A nanobody against a Catenibacterium helix-turn-helix protein

A glutamate sits on one of the target's helices with a stretch of nanobody backbone hydrogen-bonded to it. The target is a sigma factor-like helix-turn-helix DNA-binding protein from Catenibacterium, possibly just one domain of it. All the structures and outcomes here are model predictions, untested by experiment.

Target sequence: MTTDEVREYLKSYKIYKDRIEYIDNKVLNVHSIQYNKVIGRTSEPKSQNDYIMMKEECKKEMENIRNTINRVTTLKYRMALYYRYVDGLTEYDIADIMGMALRTIQRYEYKGIEELANILE

Starting nanobody: QVQLVESGGGLVQVGGSLRLSCVVSGSRFSVAIVGWYRQAPGKRREMVADIGVFGSTFYAGSVKGRFTISRDNAKKTSYLQMNNVKPEDTGVYYCRLGTDDGYWGQGTQVTVSS

Co-folded model of the target and the binder:
């Protein structure tokens, strides 16, 4: 794989994470008792089983991405990728957490992606 | 270089069906999420559907139950089956490989007429 392909793959984690949050909010709103009724939304709610299946598909996609990051053998590179793509932190926040300069975190991310590009076929 | 070529657009009657294709070259198609987007005249590009690396699908509410996204990794191709089309479905349809920062095709026109 190229480093661009790896980066795009890791970036997709946020798509699935946001989708699970969307689904969770839909389930909460469908089951919540509302003093002020929300007219019109009760006509077409997804079934509980549909929401469960949608979440499980998202979780499978996310699990595979996490498993991919876990194949990075260098701990500091793996930690930087996990913070960036799984936790969704900014590079500035990661630099603060890890006690490193911003350029060092960017290098760790690049090196971690480079390891994955060499491993993944 | 990565290239995406959409095809299968054209004129279709209200209630009809159309199948769009997106053929990808120059990338490892199987490791990326694939999306279909559309843009009507004077409107912003909007998501229609996407399909994940492991087959998860998601649809915009306006097309759910009418459109079906699929992918064939061996052919590096994504399909969008459009059934029971409505005038609101008129627009240019784009495929995307990866996230918003990924790769886009040039688009294929779909026009729904009475």
């Amino acid at each position: 794989m190229t480093t661009d392909e790896v980066r795009e793959y890791l970036k997709s984690y946020k798509i699935y994470k946001d989708r699970i949050e969307y689904i969770d909010n839909k389930v909460l709103n469908v089951h919540s008792i509302q003093y002020n009724k929300v007219i019109g939304r009760t006509s077409e709610p997804k079934s509980q089983n549909d929401y469960i299946m949608m979440k499980e598909e998202c979780k499978k996609e996310m699990e595979n991405i996490r498993n991919t990051i876990n194949r990075v053998t260098t701990l500091k590179y793996r930690m930087a990728l996990y913070y960036r793509y799984v936790d969704g932190l900014t590079e500035y926040d990661i630099a603060d957490i890890m006690g490193m300069a911003l350029r060092t975190i960017q290098r760790y991310e690049y090196k971690g992606i480079e390891e994955l590009a060499n491993i993944l076929e | 270089q990565v290239q995406l070529v959409e095809s299968g657009g054209g004129l279709v009657q209200v209630g009809g069906s159309l199948r769009l294709s997106c053929v990808v070259s120059g990338s490892r198609f199987s490791v990326a999420i694939v999306g279909w987007y559309r843009q009507a005249p004077g409107k912003r590009r909007e998501m229609v559907a996407d399909i994940g690396v492991f087959g998860s699908t998601f649809y915009a509410g306006s097309v759910k139950g009418r459109f079906t996204i699929s992918r064939d990794n061996a052919k590096k191709t994504s399909y969008l089956q459009m059934n029971n089309v409505k005038p609101e479905d008129t627009g240019v349809y784009y495929c995307r490989l990866g996230t918003d920062d990924g790769y886009w095709g040039q688009g294929t026109q779909v026009t729904v007429s009475s």

Numbering runs sequentially along each chain, without an antibody scheme. That glutamate is the target's Glu61, held by the nanobody's CDR2 loop. CDR1 lies against the target's chain ends, at Met1 and Glu121, and CDR3 meets the helix carrying Glu8 and Lys11. Each candidate mutates the incumbent, the best design so far, and is compared with it.

Is predicted binding enhanced by V31G? Result: no, essentially unaltered. In CDR1, Val31 rests on the target's Met1. Glycine gives that up but makes a backbone hydrogen bond with the target's Tyr9. Nearby, the binder's Arg28 trades its contacts with Met1 and Glu5 for a salt bridge to Glu8. Gains and losses seem to cancel, and the incumbent stays.

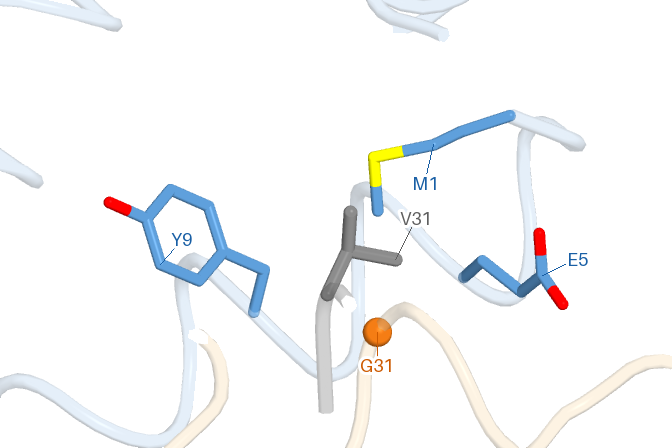
V31G near the target's Met1, Glu5 and Tyr9, with the old side chain gray, the new one orange and target residues blue. These views use one predicted model apiece and draw its polar contacts as dashes; some don't hold up in repeat predictions, and the text doesn't count them.

Is V31L a good idea or a bad idea for binding? Result: a good one, as predicted affinity rises. Leucine keeps valine's contact with the target's Met1 and also reaches Leu120. Covering more of this hydrophobic patch probably outweighs the binder's Thr99 slipping off the target's Ser12. V31L joins the incumbent.

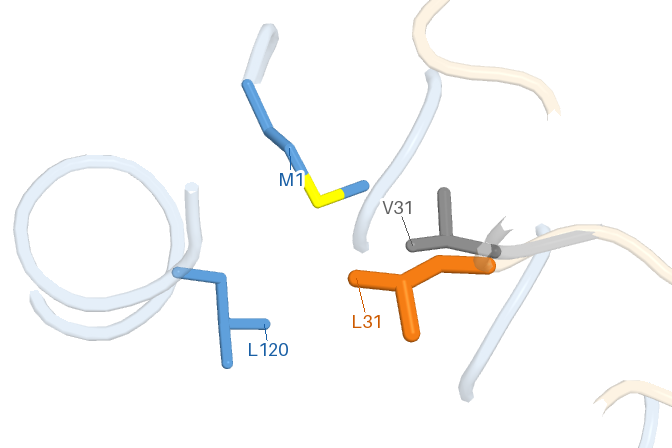
V31L beside the target's Met1 and Leu120.

How does I33R affect the computed favourability of binding? Result: it goes down sharply. Ile33 of CDR1 lies against the target's Ile15 and Tyr16, while the arginine variant has no reliable bound structure. A long, charged side chain is likely a poor match for that greasy surface, especially near the target's own Arg19.

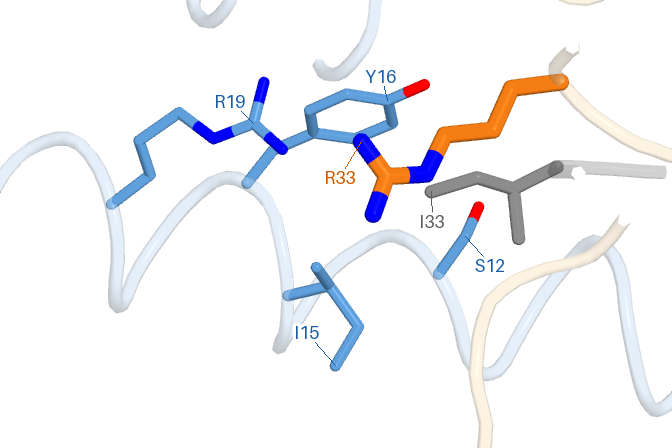
I33R with the target's Ser12, Ile15, Tyr16 and Arg19.

Does F54V enhance modelled binding? Result: yes, it does. Phe54 in CDR2 leans on the target's Glu61 and Asn64. Valine keeps both contacts and the backbone hydrogen bond to Glu61, and adds contact with Lys60. A compact side chain may settle more easily against this polar helix face than a ring does. F54V is carried forward.

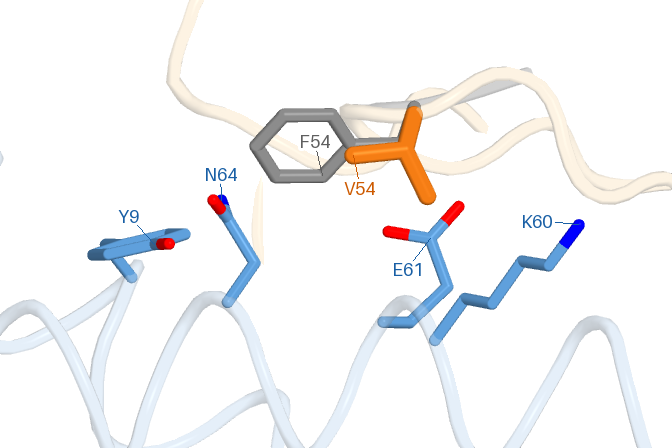
F54V among the target's Tyr9, Lys60, Glu61 and Asn64.

What about V54R+F58D, good idea or bad? Result: bad, with a steep drop in predicted binding. The model cannot place this candidate with confidence. Arginine at 54 would bring positive charge near the target's Lys60, and aspartate would remove the CDR2 ring that covers the target's Arg19 and Met54. Either could be responsible.

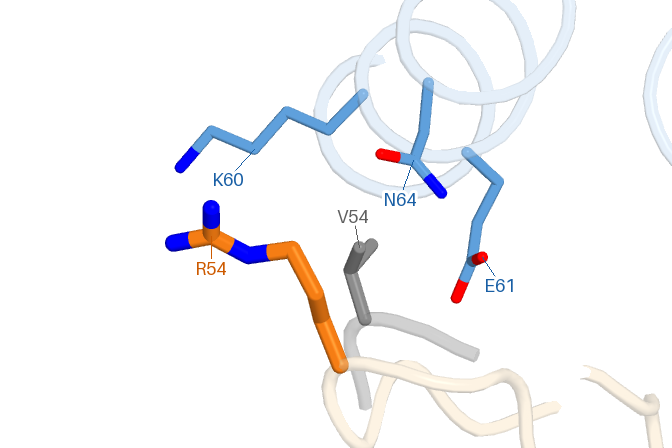
V54R laid onto the earlier design's pose, near the target's Lys60, Glu61 and Asn64.

What does V53I+V54W do to the computed favourability of binding? Result: it falls a long way. The binder's Val53 sits on the target's Tyr9, and both valines bond to Glu61 through their backbones. With the pair enlarged, no dependable complex emerges. Crowding is plausible, though it cannot be pinned on one mutation.

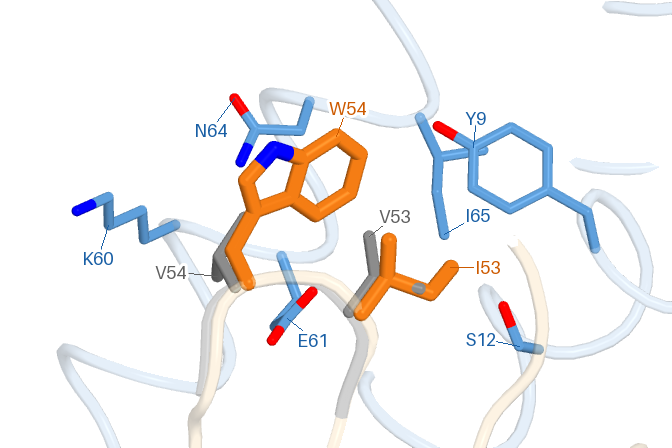
V53I+V54W with the target's Tyr9, Ser12, Lys60, Glu61, Asn64 and Ile65.

Is predicted binding enhanced by S30R? Result: no, it is about the same. Ser30 in CDR1 has no lasting contact with the target. Arginine hydrogen-bonds to the backbone of the target's Glu121, but the binder's Arg28 loses its own bond there. One arginine apparently just takes over from the other, and the incumbent stands.

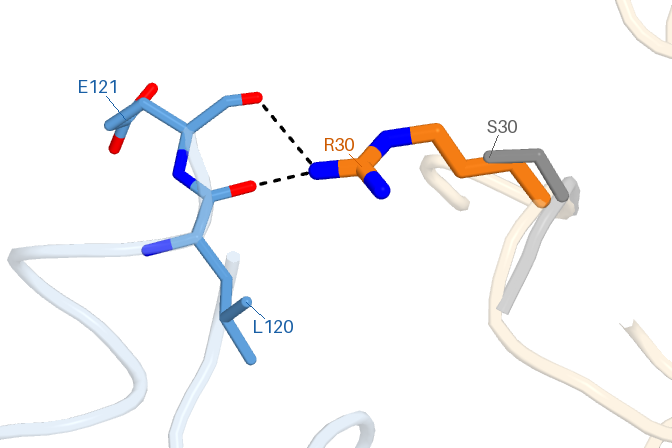
S30R beside the target's Leu120 and Glu121.

Good idea or bad idea, V53W? Result: bad, since modelled binding drops heavily. Tryptophan preserves the backbone bond to the target's Glu61 but loses valine's packing against Tyr9. A new hydrogen bond from the binder's Thr99 to the target's Lys11 does not compensate. The large ring probably cannot fit where valine sits.

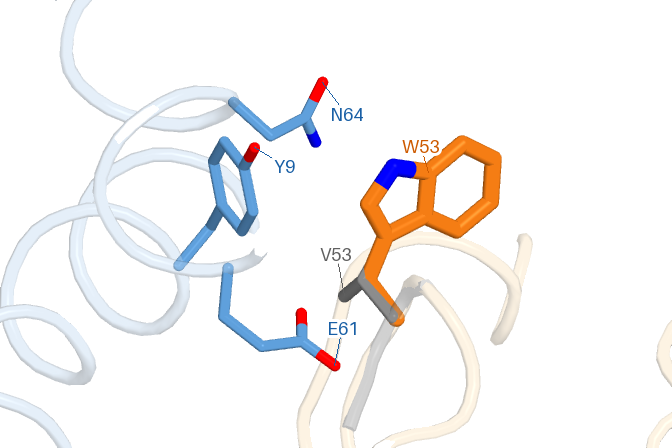
V53W near the target's Tyr9, Glu61 and Asn64.

How does the computed favourability of binding respond to R28H+S56G? Result: it goes up. In CDR1, histidine lets go of the target's Glu121, keeps Met1 and the backbone bond to Glu5, and adds packing and a side-chain hydrogen bond with Glu5. In CDR2, glycine sheds serine's side-chain contacts with the target's Glu57 and Glu61 while retaining the backbone bond to Glu61. The binder's Ile33 also leaves Ile15, and its Phe58 leaves Tyr22. A closer hold on Glu5 or a more pliable CDR2 could explain the gain, and both mutations enter the incumbent.

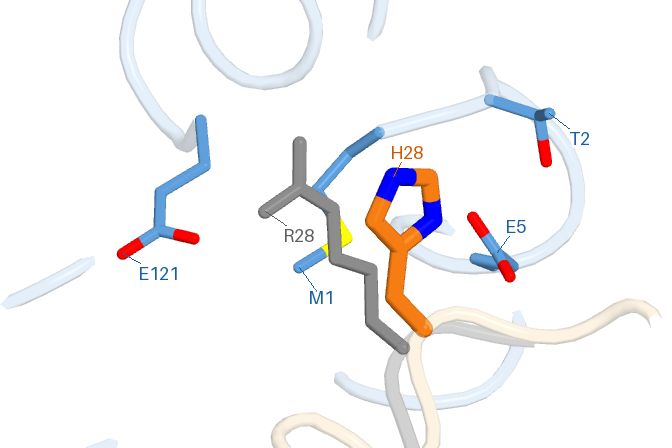
R28H with the target's Met1, Thr2, Glu5 and Glu121.

Does L31V+G56S enhance predicted binding? Result: no, it diminishes it. Both mutations restore starting residues. The incumbent's Leu31 now touches the target's Met1, Tyr9 and Leu120, whereas valine reaches only Met1. Serine recovers its contacts with Glu57 and Glu61, and the binder regains Ile15 and Tyr22. The loss fits leucine's earlier advantage over valine, though serine may contribute.

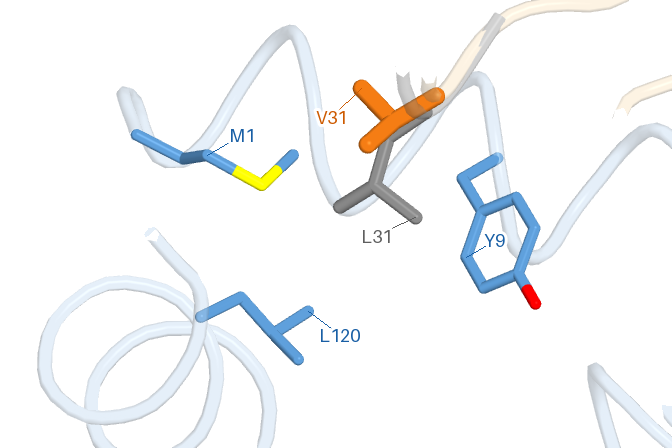
L31V beside the target's Met1, Tyr9 and Leu120.

Is F58L a good or bad idea? Result: bad, as expected affinity drops. The binder's Phe58 spans the target's Arg19 and Met54, while leucine keeps only Arg19. Elsewhere, the binder's Ile33 picks up Ser12 and its Thr99 comes off Lys11. A flat aromatic ring suits both arginine and methionine, and leucine seems too small to cover the pair.

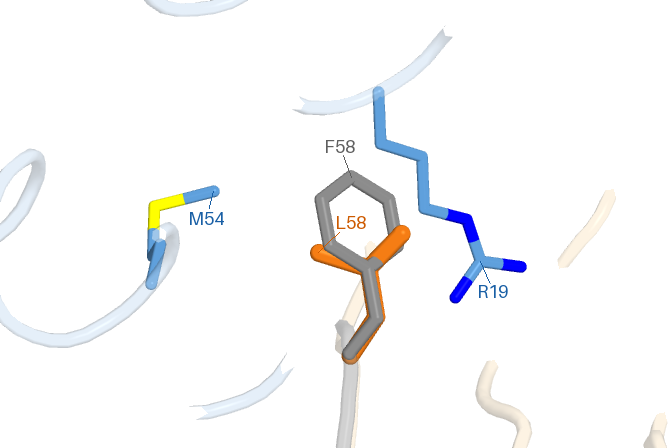
F58L with the target's Arg19 and Met54.

How is the modelled favourability of binding affected by S27N+S30I? Result: it hardly moves. In CDR1, asparagine keeps serine's hydrogen bond to the target's Glu5 and adds some packing there. Isoleucine settles onto Met1, which Ser30 only grazes. These additions may be too exposed to matter, and neither is carried forward.

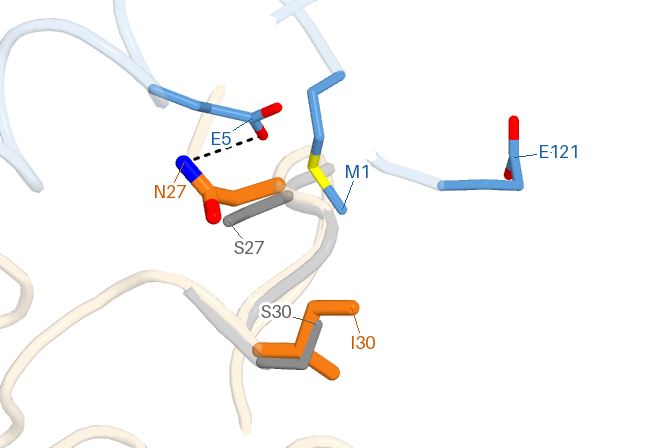
S27N+S30I near the target's Met1, Glu5 and Glu121.

Is predicted binding enhanced by G55T? Result: no, it is greatly diminished. Gly55 belongs to the CDR2 backbone stretch that holds the target's Glu61, and with threonine the model finds no convincing pose. Glycine can adopt backbone angles that a branched residue resists, so the loop may lose the shape it needs.

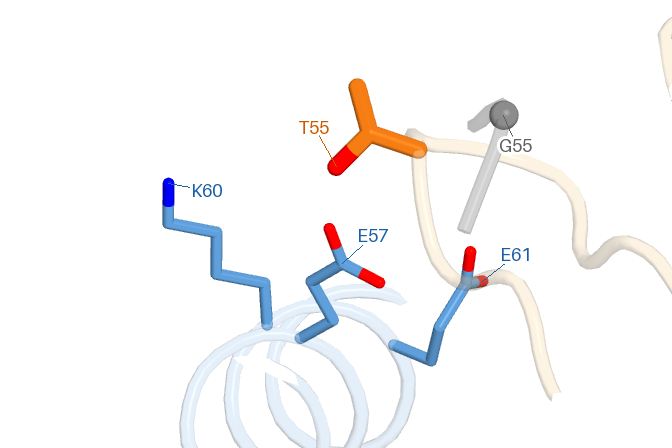
G55T near the target's Glu57, Lys60 and Glu61.

And L31K, good idea or bad? Result: bad, with lower predicted affinity. Lysine still touches the target's Met1 but loses leucine's contacts with Tyr9 and Leu120. The binder's Ser27 and His28 also give up some of their hold on Glu5. Length alone seems insufficient here, presumably because a charged tip prefers water to a hydrophobic patch.

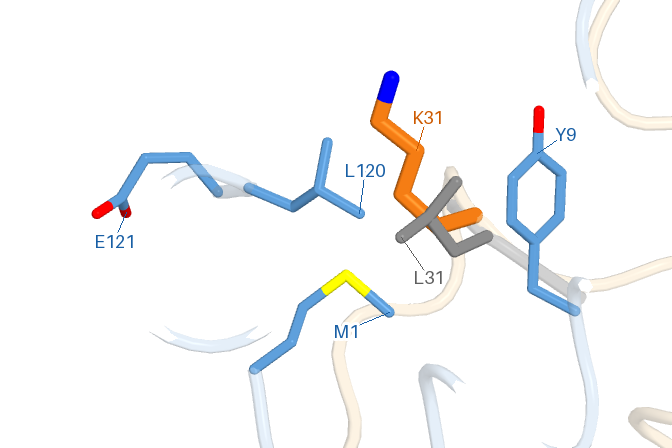
L31K with the target's Met1, Tyr9, Leu120 and Glu121.

What happens to the computed favourability of binding with L31E+T99Q? Result: it plunges. No trustworthy pose remains. Glutamate would put charge on the patch that the binder's Leu31 covers. Glutamine would replace Thr99 of CDR3, which hydrogen-bonds to the target's Glu8 and nestles against Lys11, Ser12 and Ile15. Both are plausible culprits, and their effects cannot be separated.

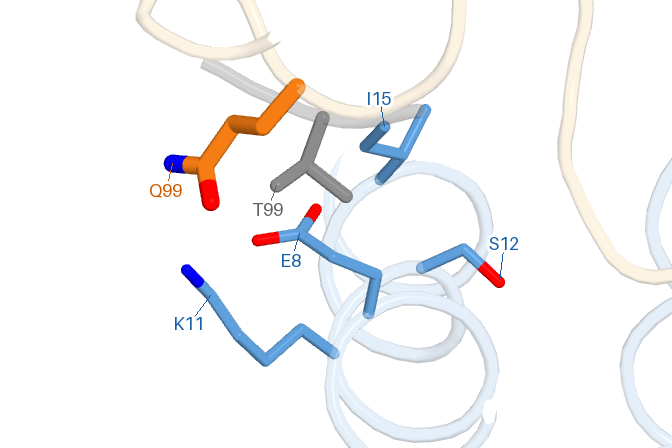
T99Q laid onto the earlier design's pose, among the target's Glu8, Lys11, Ser12 and Ile15.

Does G52S enhance modelled binding? Result: no, it weakens it severely. Gly52 in CDR2 only brushes the target's Tyr16 and Glu61, yet the serine variant cannot be docked with confidence. Such slight contacts do not explain the loss. There may be no room for a side chain, or the loop may depend on glycine's flexibility.

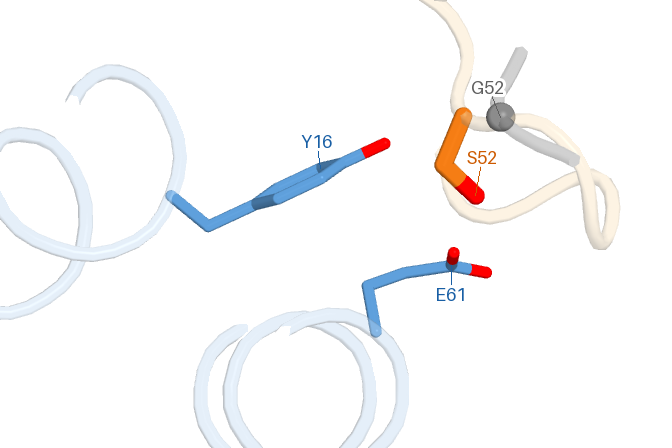
G52S beside the target's Tyr16 and Glu61.

Is G56K+D101K a good idea or a bad one? Result: bad, as predicted binding falls drastically. The model offers no reliable complex. Asp101 in CDR3 sits near the target's like-charged Glu8 but forms a salt bridge with Lys11, which lysine would turn into repulsion. Lysine at 56 might look suited to the target's Glu57 and Glu61, but could crowd the CDR2 backbone. The damage may come from either.

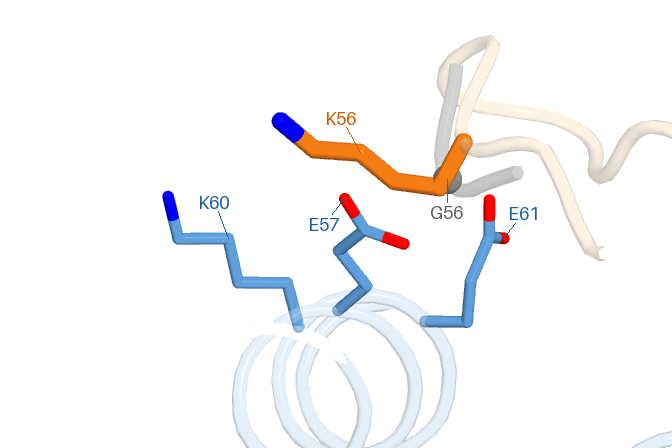
G56K near the target's Glu57, Lys60 and Glu61.

How does G52R affect the computed favourability of binding? Result: it goes far down. In place of glycine's light touch on the target's Tyr16 and Glu61, arginine leaves the binder without a credible pose. Since little serine fares badly too, the likely problem is having a side chain here at all, more than its charge.

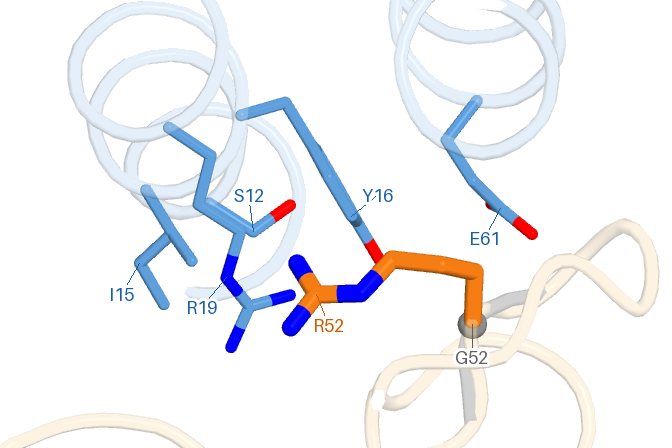
G52R laid onto the earlier design's pose, with the target's Ser12, Ile15, Tyr16, Arg19 and Glu61.

The best design overall carries R28H+V31L+F54V+S56G. It is predicted to bind far better than the starting nanobody, and its interface is modelled with confidence.

Final nanobody: QVQLVESGGGLVQVGGSLRLSCVVSGSHFSLAIVGWYRQAPGKRREMVADIGVVGGTFYAGSVKGRFTISRDNAKKTSYLQMNNVKPEDTGVYYCRLGTDDGYWGQGTQVTVSS

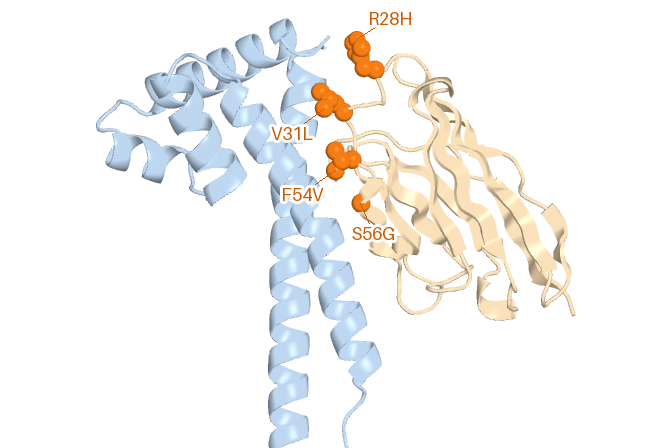
The final complex, with the target pale blue, the binder pale orange and side chains that differ from the start as orange spheres.

What does this target want? Around its Glu61, the predictions favor a compact CDR2 that bonds through its backbone, with glycine at binder positions 52 and 55 and valine at 53 and 54. Phe58 supplies an aromatic ring across the target's Arg19 and Met54. In CDR1, they favor leucine at 31 for the patch of Met1, Tyr9 and Leu120, and hydrophobic Ile33 against Tyr16. His28, which holds the target's Glu5, and Gly56 are favored as a pair.

The modelled interface also keeps the binder's Asp50 paired with Arg19, Asp101 with Lys11 and Thr99 with Glu8, though none is varied alone. Extra contacts at binder positions 27 and 30 bring no clear predicted gain. The changes to avoid, according to the predictions, are positive charge at 31 or 33, a side chain at 52, branching at 55, a large ring at 53 and loss of the ring at 58.